The binder covers a largely helical surface on the nucleoid-associated protein FW774_01760, formed by the N-terminal stretch of the sequence shown and a segment near its C-terminus. Phenylalanine, leucine, methionine and alanine make much of this surface nonpolar, with lysine and other polar side chains among them. All structures and binding effects described here are predicted by computation, and none has been measured in the laboratory.

Target sequence: MFDKLFEAQQKAEEIKKRLDTISVSGEAEGGRIRVSATANKHIESISIDTELIRVENKEELEELIAVAVNKALEQAEKISQAEMQAATRDMLGGFGNMFGQ

Starting binder sequence: SGRAAAARMLLRLDNDTARMVVERAVAAQPFSPEDERDLISLLEARARARRGRPDGRGAERVVRLAKRLLREQRERLAQ

Modelled complex:
């Protein structure tokens, strides 16, 4: 059992490093609000069209930013799950190669 | 010992990485009842070390994830 934990840890670190190199994005308001993140779910940037930055828009901006962030995080989760599934298939023998090593 | 080394490794990991390790380890092969108890014990110790810290609730979620995945695996093997 313990050897498998160390193997899993080594592979998890490899996957984490790979996910750090992958950027995803989420948008709201037709692209006027954009969020960029890594596939490890780290937010890299938030871009807001300056025409939306007004006092009367505060609550709407907060909601739209949340929408864009959640979309970026959904994409990060999809990529993370795909990467983990590919790595699991390699661990179980690697006979069905869908991705290169 | 292998247990002590595994305990130190798990204590180092953040919650996201610990979750990944649990998911991969359970997916790799069936766990014996002894190995299930060992894994859960190690993860519970990790969670106790984090109690009262900002990541403590996440550490408890890793314990619950491990219990769920092990139960699901056991149910599949019993079919």
């Amino acid at each position: 059992m313990f050897d498998k934990l160390f193997e899993a840890q080594q592979k998890a670190e490899e996957i984490k490093k790979r996910l750090d190199t992958i950027s995803v994005s989420g948008e709201a308001e037709g692209g006027r609000i954009r969020v960029s993140a890594t596939a490890n779910k780290h937010i890299e940037s938030i871009s807001i069209d300056t025409e939306l930055i007004r006092v009367e828009n505060k609550e709407e901006l907060e909601e739209l930013i949340a929408v864009a962030v959640n979309k970026a995080l959904e994409q990060a989760e999809k990529i993370s799950q795909a990467e983990m599934q590919a790595a699991t298939r390699d661990m179980l023998g690697g006979f069905g190669n869908m991705f290169g090593q | 010992s292998g247990r002590a080394a595994a305990a130190r490794m798990l204590l180092r990991l953040d919650n996201d990485t610990a979750r990944m390790v649990v998911e991969r380890a359970v997916a790799a092969q069936p766990f014996s009842p002894e190995d299930e108890r060992d894994l859960i014990s190690l993860l519970e110790a990790r969670a106790r070390a984090r109690r009262g810290r900002p990541d403590g609730r996440g550490a408890e979620r890793v314990v619950r994830l491990a219990k769920r995945l092990l139960r699901e695996q056991r149910e599949r093997l019993a079919q």

The binder is a 79-residue miniprotein with four helices. Helix 1 lies against target F2, L5, F6 and Q9. Helix 2 runs along the target face from A8 to K16 and also reaches target M84, A87 and M91, while helix 3 meets target M1, F2 and L5. Every swap is made in the binder. Each candidate is built from and compared with the baseline, the best design up to that point.

## Candidate 1: G2E and D14S

Pairing G2E in helix 1 with D14S in the following loop leaves predicted affinity about the same. E2 rests against target F2, which the glycine only grazes. S14 gives up the aspartate's salt bridge to target K16, and binder A6 loses contact with target F6. The gain and losses may offset one another, or each may matter little. The starting design remains the baseline.

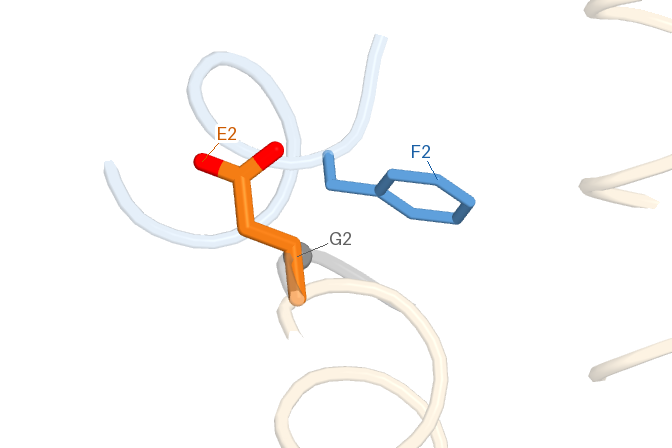
G2E is shown beside target F2, with the old side chain in gray, the new one in orange and the target in blue. These views use one predicted model apiece and draw its polar contacts as dashes; only those that persist from model to model count as bonds in the text.

## Candidate 2: L13P

L13P, in the loop between helices 1 and 2, is predicted to weaken binding greatly. The leucine lies against target Q9, whereas the proline variant cannot be placed reliably on the target. Proline restricts the backbone and lacks an amide hydrogen, so it may distort the connection between two binding helices as well as remove the leucine contact. L13 is retained.

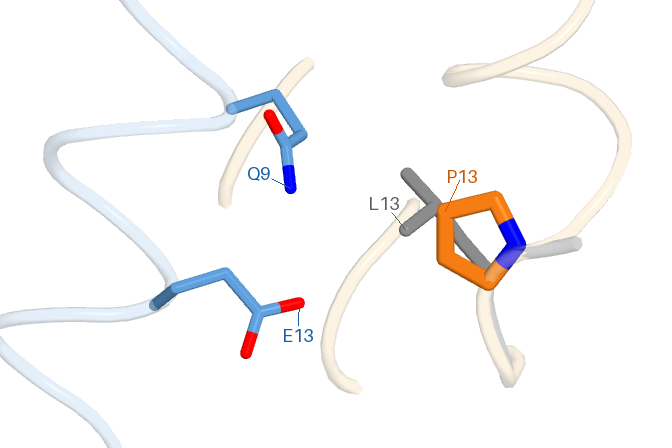
L13P is shown near target Q9 and E13, with the variant superimposed on the baseline pose.

## Candidate 3: G2P and D14E

The calculation has no clear preference for or against G2P with D14E. P2 makes fuller contact with target F2 than glycine does, and E14 preserves the salt bridge to target K16 despite its extra length. Proline is often tolerated in the first turn of a helix, where the missing amide hydrogen costs little, which may explain its acceptance here. Neither swap is kept.

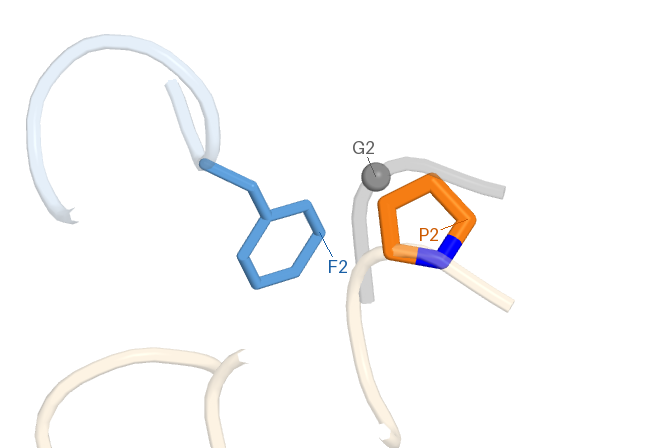
G2P is shown beside target F2.

## Candidate 4: E23Y and A27W

With E23Y and A27W, both in helix 2, the design is expected to be a weaker binder. In the baseline, binder E23 only brushes target M84, and binder A27 is similarly marginal against target L92. Aromatic rings could in principle extend these contacts, but no dependable bound arrangement emerges. Crowding is one possible cause, although the effect cannot be assigned to either swap. Both are dropped.

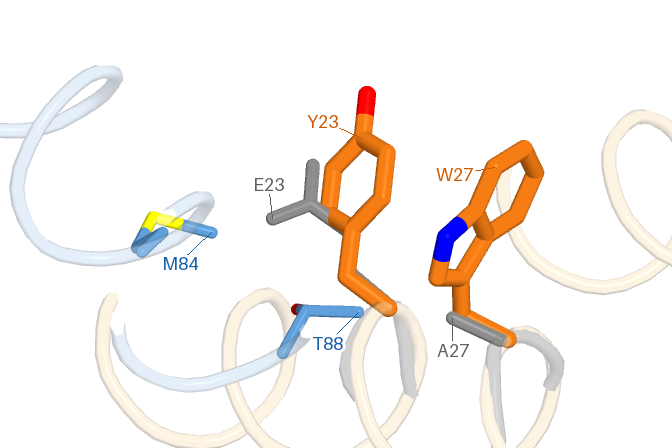
A27W and E23Y are shown near target M84 and T88, with the variant superimposed on the baseline pose.

## Candidate 5: A6G

A6G in helix 1 is strongly disfavored by the calculation. The alanine sits against target F2 and F6, and with glycine in its place the binder's position becomes uncertain. Glycine removes a methyl group from this aromatic patch and also tends to destabilize helices. Either effect could explain why so small a change matters so much. A6 stays.

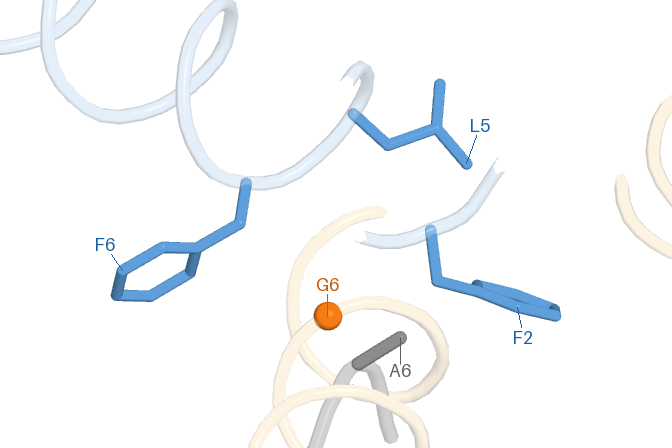
A6G is shown with target F2, L5 and F6.

## Candidate 6: G2E and Q29M

Combining G2E with Q29M, in the loop after helix 2, is predicted to strengthen binding. E2 again meets target F2. M29 keeps the glutamine's contact with target K4 and adds target M1, while binder M20 loses contact with target I15. A flexible, nonpolar methionine plausibly suits another methionine and the hydrocarbon stem of a lysine, but neither swap is tested alone, so the gain belongs to the pair. Both enter the baseline.

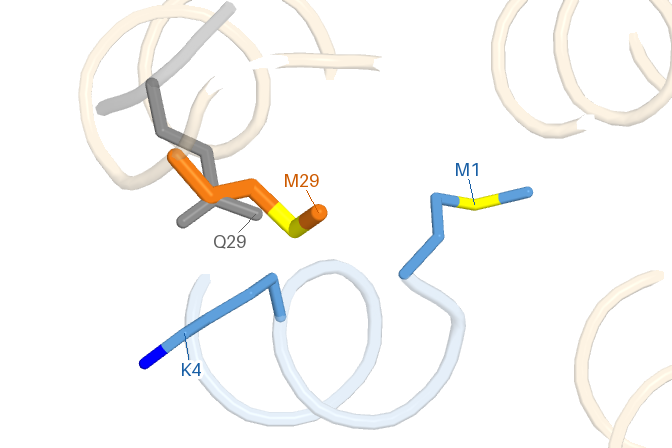
Q29M is shown with target M1 and K4.

## Candidate 7: A25V

Predicted affinity is essentially unchanged by A25V in helix 2. The alanine only skims target K4, L5 and A8, whereas valine settles against K4 and L5. At the same time, binder L39 loses its contact with target L5. The larger side chain thus appears to redistribute packing without a net benefit, and it is not carried forward.

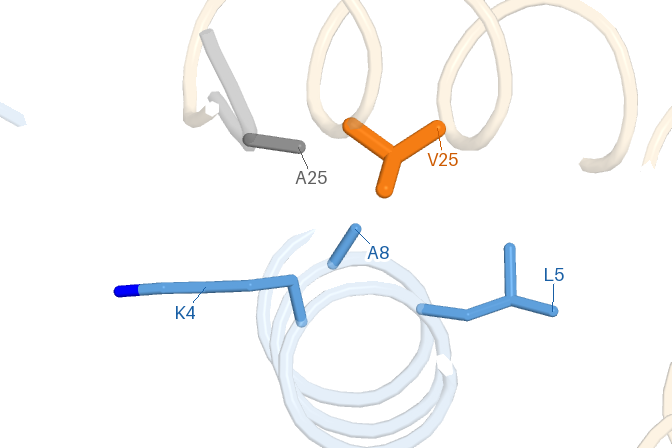
A25V is shown with target K4, L5 and A8.

## Candidate 8: R24L

R24L in helix 2 gives a much higher predicted affinity. In the baseline, the arginine touches target A8 and K11. Leucine keeps these partners and adds target A12, M84, A87 and M91, spanning both helical segments of the site. Nearby, binder M20 regains target I15 and binder A27 meets target T88, although binder V21 loses target L5.

The likely explanation is that this mostly nonpolar patch accommodates a compact hydrocarbon side chain better than a long, charged one that is costly to shield from water. R24L joins G2E and Q29M in the baseline.

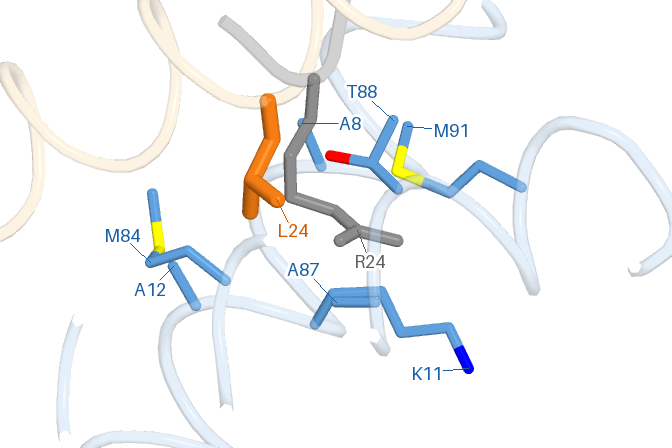
R24L is shown among target A8, K11, A12, M84, A87, T88 and M91.

## Candidate 9: R3Y and M29T

A design carrying R3Y in helix 1 and M29T in the loop after helix 2 is expected to bind about as well as the baseline. Y3 lies against target F2, as the arginine does. T29 retains target K4 but loses target M1. In this setting the contact between the methionines seems dispensable, unless the tyrosine compensates for it. R3 and M29 are retained.

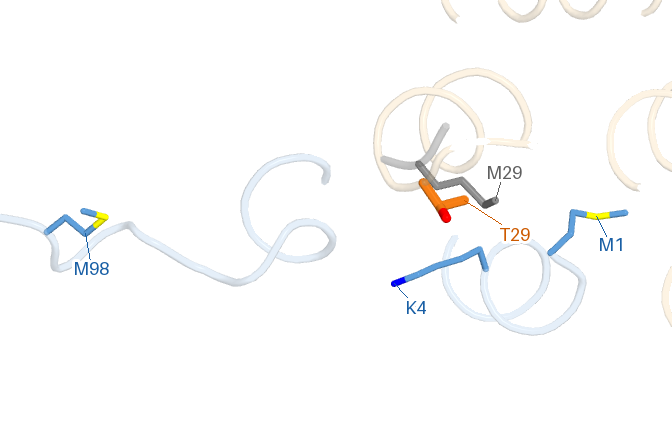
M29T is shown with target M1, K4 and M98.

## Candidate 10: L24H and R76K

Together, L24H in helix 2 and R76K in helix 4 are predicted to weaken binding sharply. Histidine keeps target A8, K11 and M91 but loses A12, M84 and A87, and binder A27 separates from target T88. Binder position 76 has no lasting contact with the target as either arginine or lysine. A polar ring in the nonpolar patch is therefore the more likely cause, though the pairing does not isolate it. Neither swap is kept.

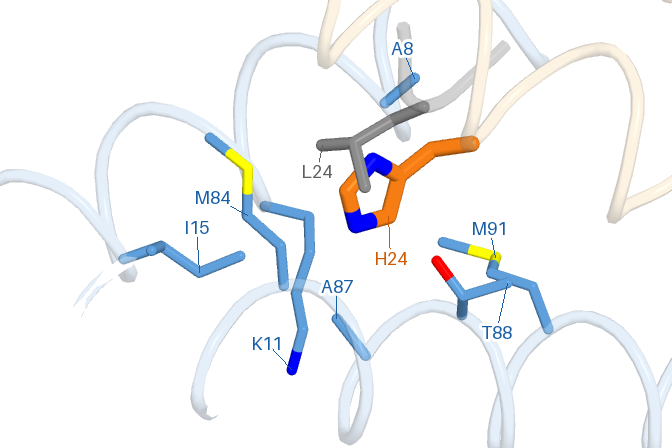
L24H is shown among target A8, K11, I15, M84, A87, T88 and M91.

## Candidate 11: L24I and L39D

With L24I in helix 2 and L39D in helix 3, predicted affinity is far lower. I24 preserves the leucine's contacts apart from target A87. D39 touches target M1 in place of target L5. Introducing a carboxylate among nonpolar groups may be costly, and the branch close to isoleucine's backbone may also fit the helix or the patch less well. These contributions cannot be separated, and both leucines stay.

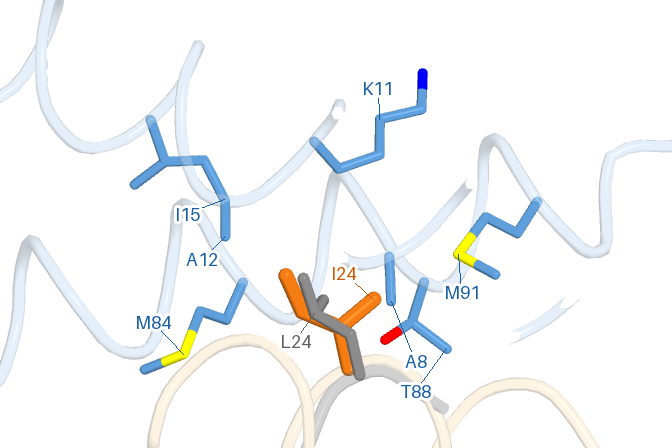
L24I is shown among target A8, K11, A12, I15, M84, T88 and M91.

## Candidate 12: E2R

E2R, a charge reversal at the start of helix 1, is neither favored nor disfavored by the calculation. Arginine keeps the contact with target F2, reaches target F6 and forms a salt bridge with target D3. These additions bring no evident benefit, perhaps because ordering and partly dehydrating a flexible, charged side chain costs about as much as the contacts return. The baseline keeps E2.

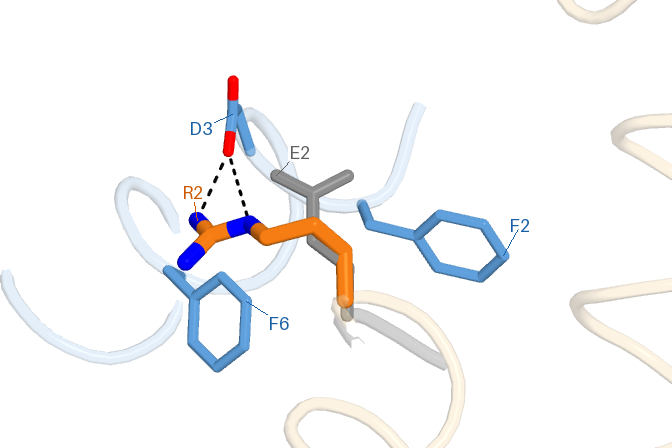
E2R is shown with target F2, D3 and F6.

## Candidate 13: A25L and K67L

A25L in helix 2 and K67L in helix 4 have little joint effect on predicted affinity. Where the alanine lightly touches target L5 and A8, L25 engages target M1, K4 and L5. Binder position 67 makes no sustained target contact before or after. Binder L10 gains packing against target L5, as does binder T17 against target K16, but binder L24 loses target M91 and binder L39 loses target L5. As with valine, added bulk at position 25 seems to trade some contacts for others. The baseline is unchanged.

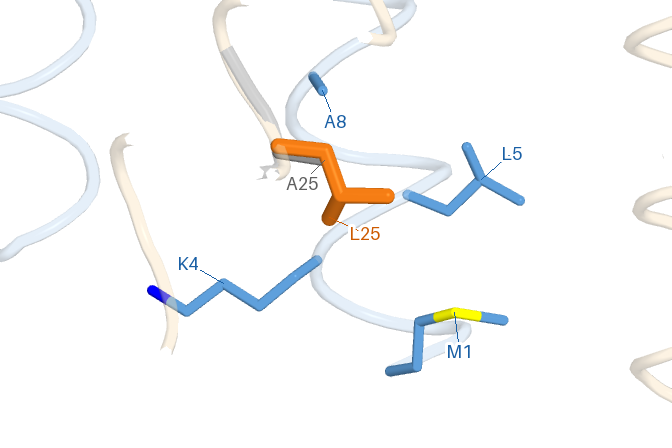
A25L is shown with target M1, K4, L5 and A8.

## Candidate 14: P30A and R61Y

P30A, in the loop between helices 2 and 3, and R61Y in helix 4 are predicted to leave binding much as it is. Neither position holds a persistent contact with the target in either design. Binder L24 loses target A87, suggesting that this particular contact is not essential. Neither swap is adopted.

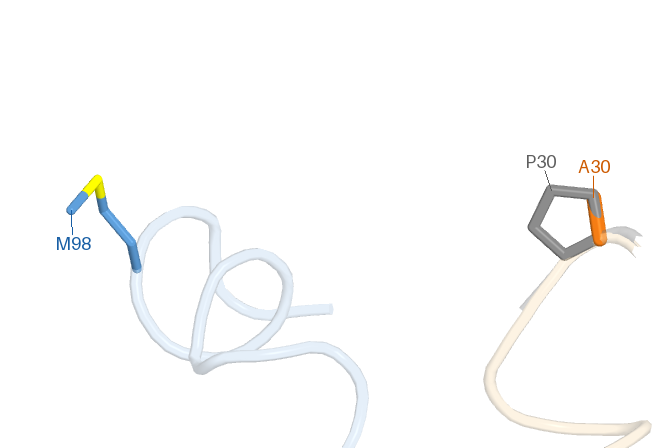
P30A is shown with target M98.

## Candidate 15: P30F

P30F yields a design expected to be neither a stronger nor a weaker binder. Like the proline it replaces, the phenylalanine finds no stable partner on the target. A large hydrophobic side chain apparently offers nothing at a loop position that does not engage the site. P30 remains.

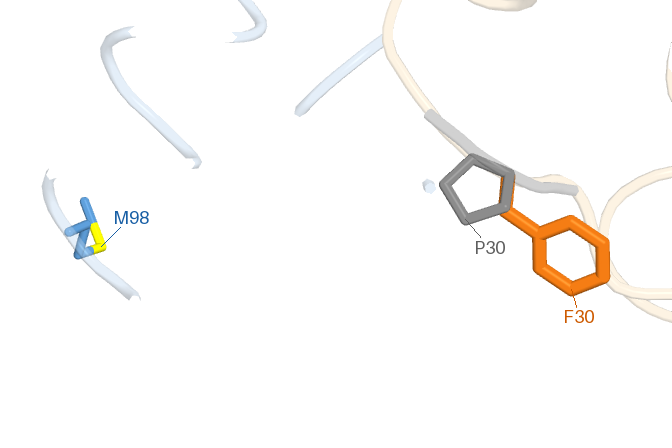
P30F is shown with target M98.

## Candidate 16: L24Y

The calculation heavily disfavors L24Y in helix 2. Tyrosine touches and hydrogen-bonds to target E7 and keeps target A8, K11 and M91, but it loses A12, M84 and A87. Binder T17 gains packing against target K16, while binder A27 loses target T88. The same losses occur with histidine, and here the swap stands alone. A rigid ring with a polar group seems unable to fill the patch as leucine does, and the new hydrogen bond does not compensate. L24 is retained.

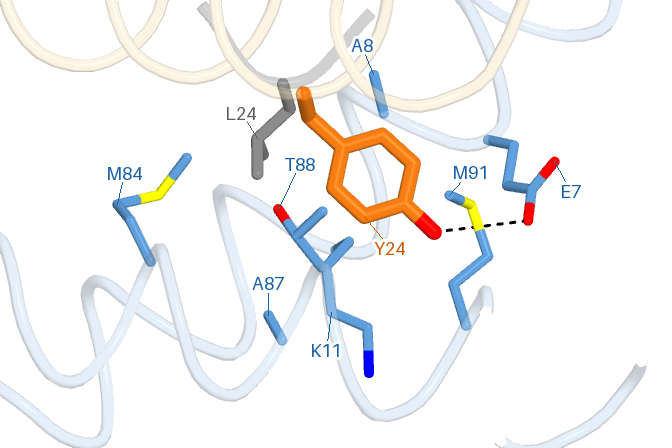
L24Y is shown among target E7, A8, K11, M84, A87, T88 and M91.

## Candidate 17: D14S

On its own, D14S in the loop after helix 1 leaves predicted affinity roughly level. The salt bridge to target K16 gives way to a glancing contact from serine. In agreement with candidate 1, this ion pair appears to contribute little, possibly because water competes well for both charges. The baseline keeps D14.

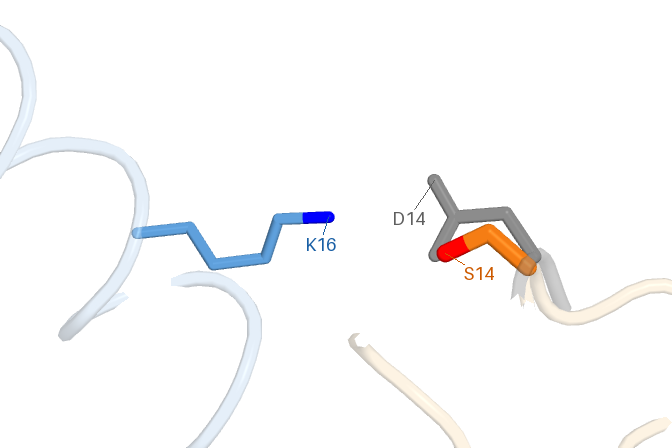
D14S is shown beside target K16.

## The final design and the target's preferences

The best design overall is candidate 8, which carries G2E, R24L and Q29M. It is expected to be a much stronger binder than the starting design, and its interface is modelled with confidence.

Final binder sequence: SERAAAARMLLRLDNDTARMVVELAVAAMPFSPEDERDLISLLEARARARRGRPDGRGAERVVRLAKRLLREQRERLAQ

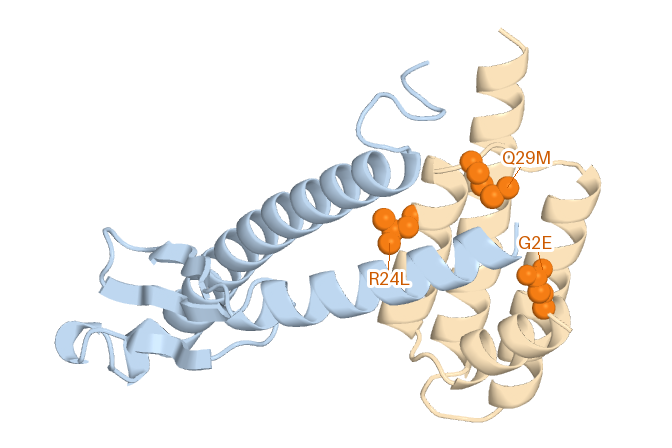
The final complex is shown with the target in pale blue, the binder in pale orange and the side chains that differ from the start as orange spheres.

The predictions favor well-fitted nonpolar packing across both helical segments of the target. The clearest preference is for leucine at binder position 24, between target A8, K11 and A12 on one side and M84, A87 and M91 on the other. Arginine and tyrosine fare far worse there, as do histidine and isoleucine in paired swaps. Binder M20, V21, A27 and A28 extend this surface in the model.

The calculation also favors keeping binder A6 against target F2 and F6, and binder L13 against target Q9. Binder L39 against target L5, and the combination of binder E2 and M29, are supported only by paired swaps. Binder positions 2, 14, 25 and 30 accept several side chains with little predicted effect, and neither adding a salt bridge to target D3 nor removing the one to target K16 makes a clear difference.

The predictions argue against glycine at binder position 6, proline at 13, and charged or polar aromatic side chains at 24. With less certainty about the individual swaps, they also discourage aspartate at 39 and large aromatics at 23 and 27 together. What they favor is a small helix-forming side chain against the target's phenylalanines, an undistorted loop between the first two helices, and a leucine filling the patch of alanines and methionines.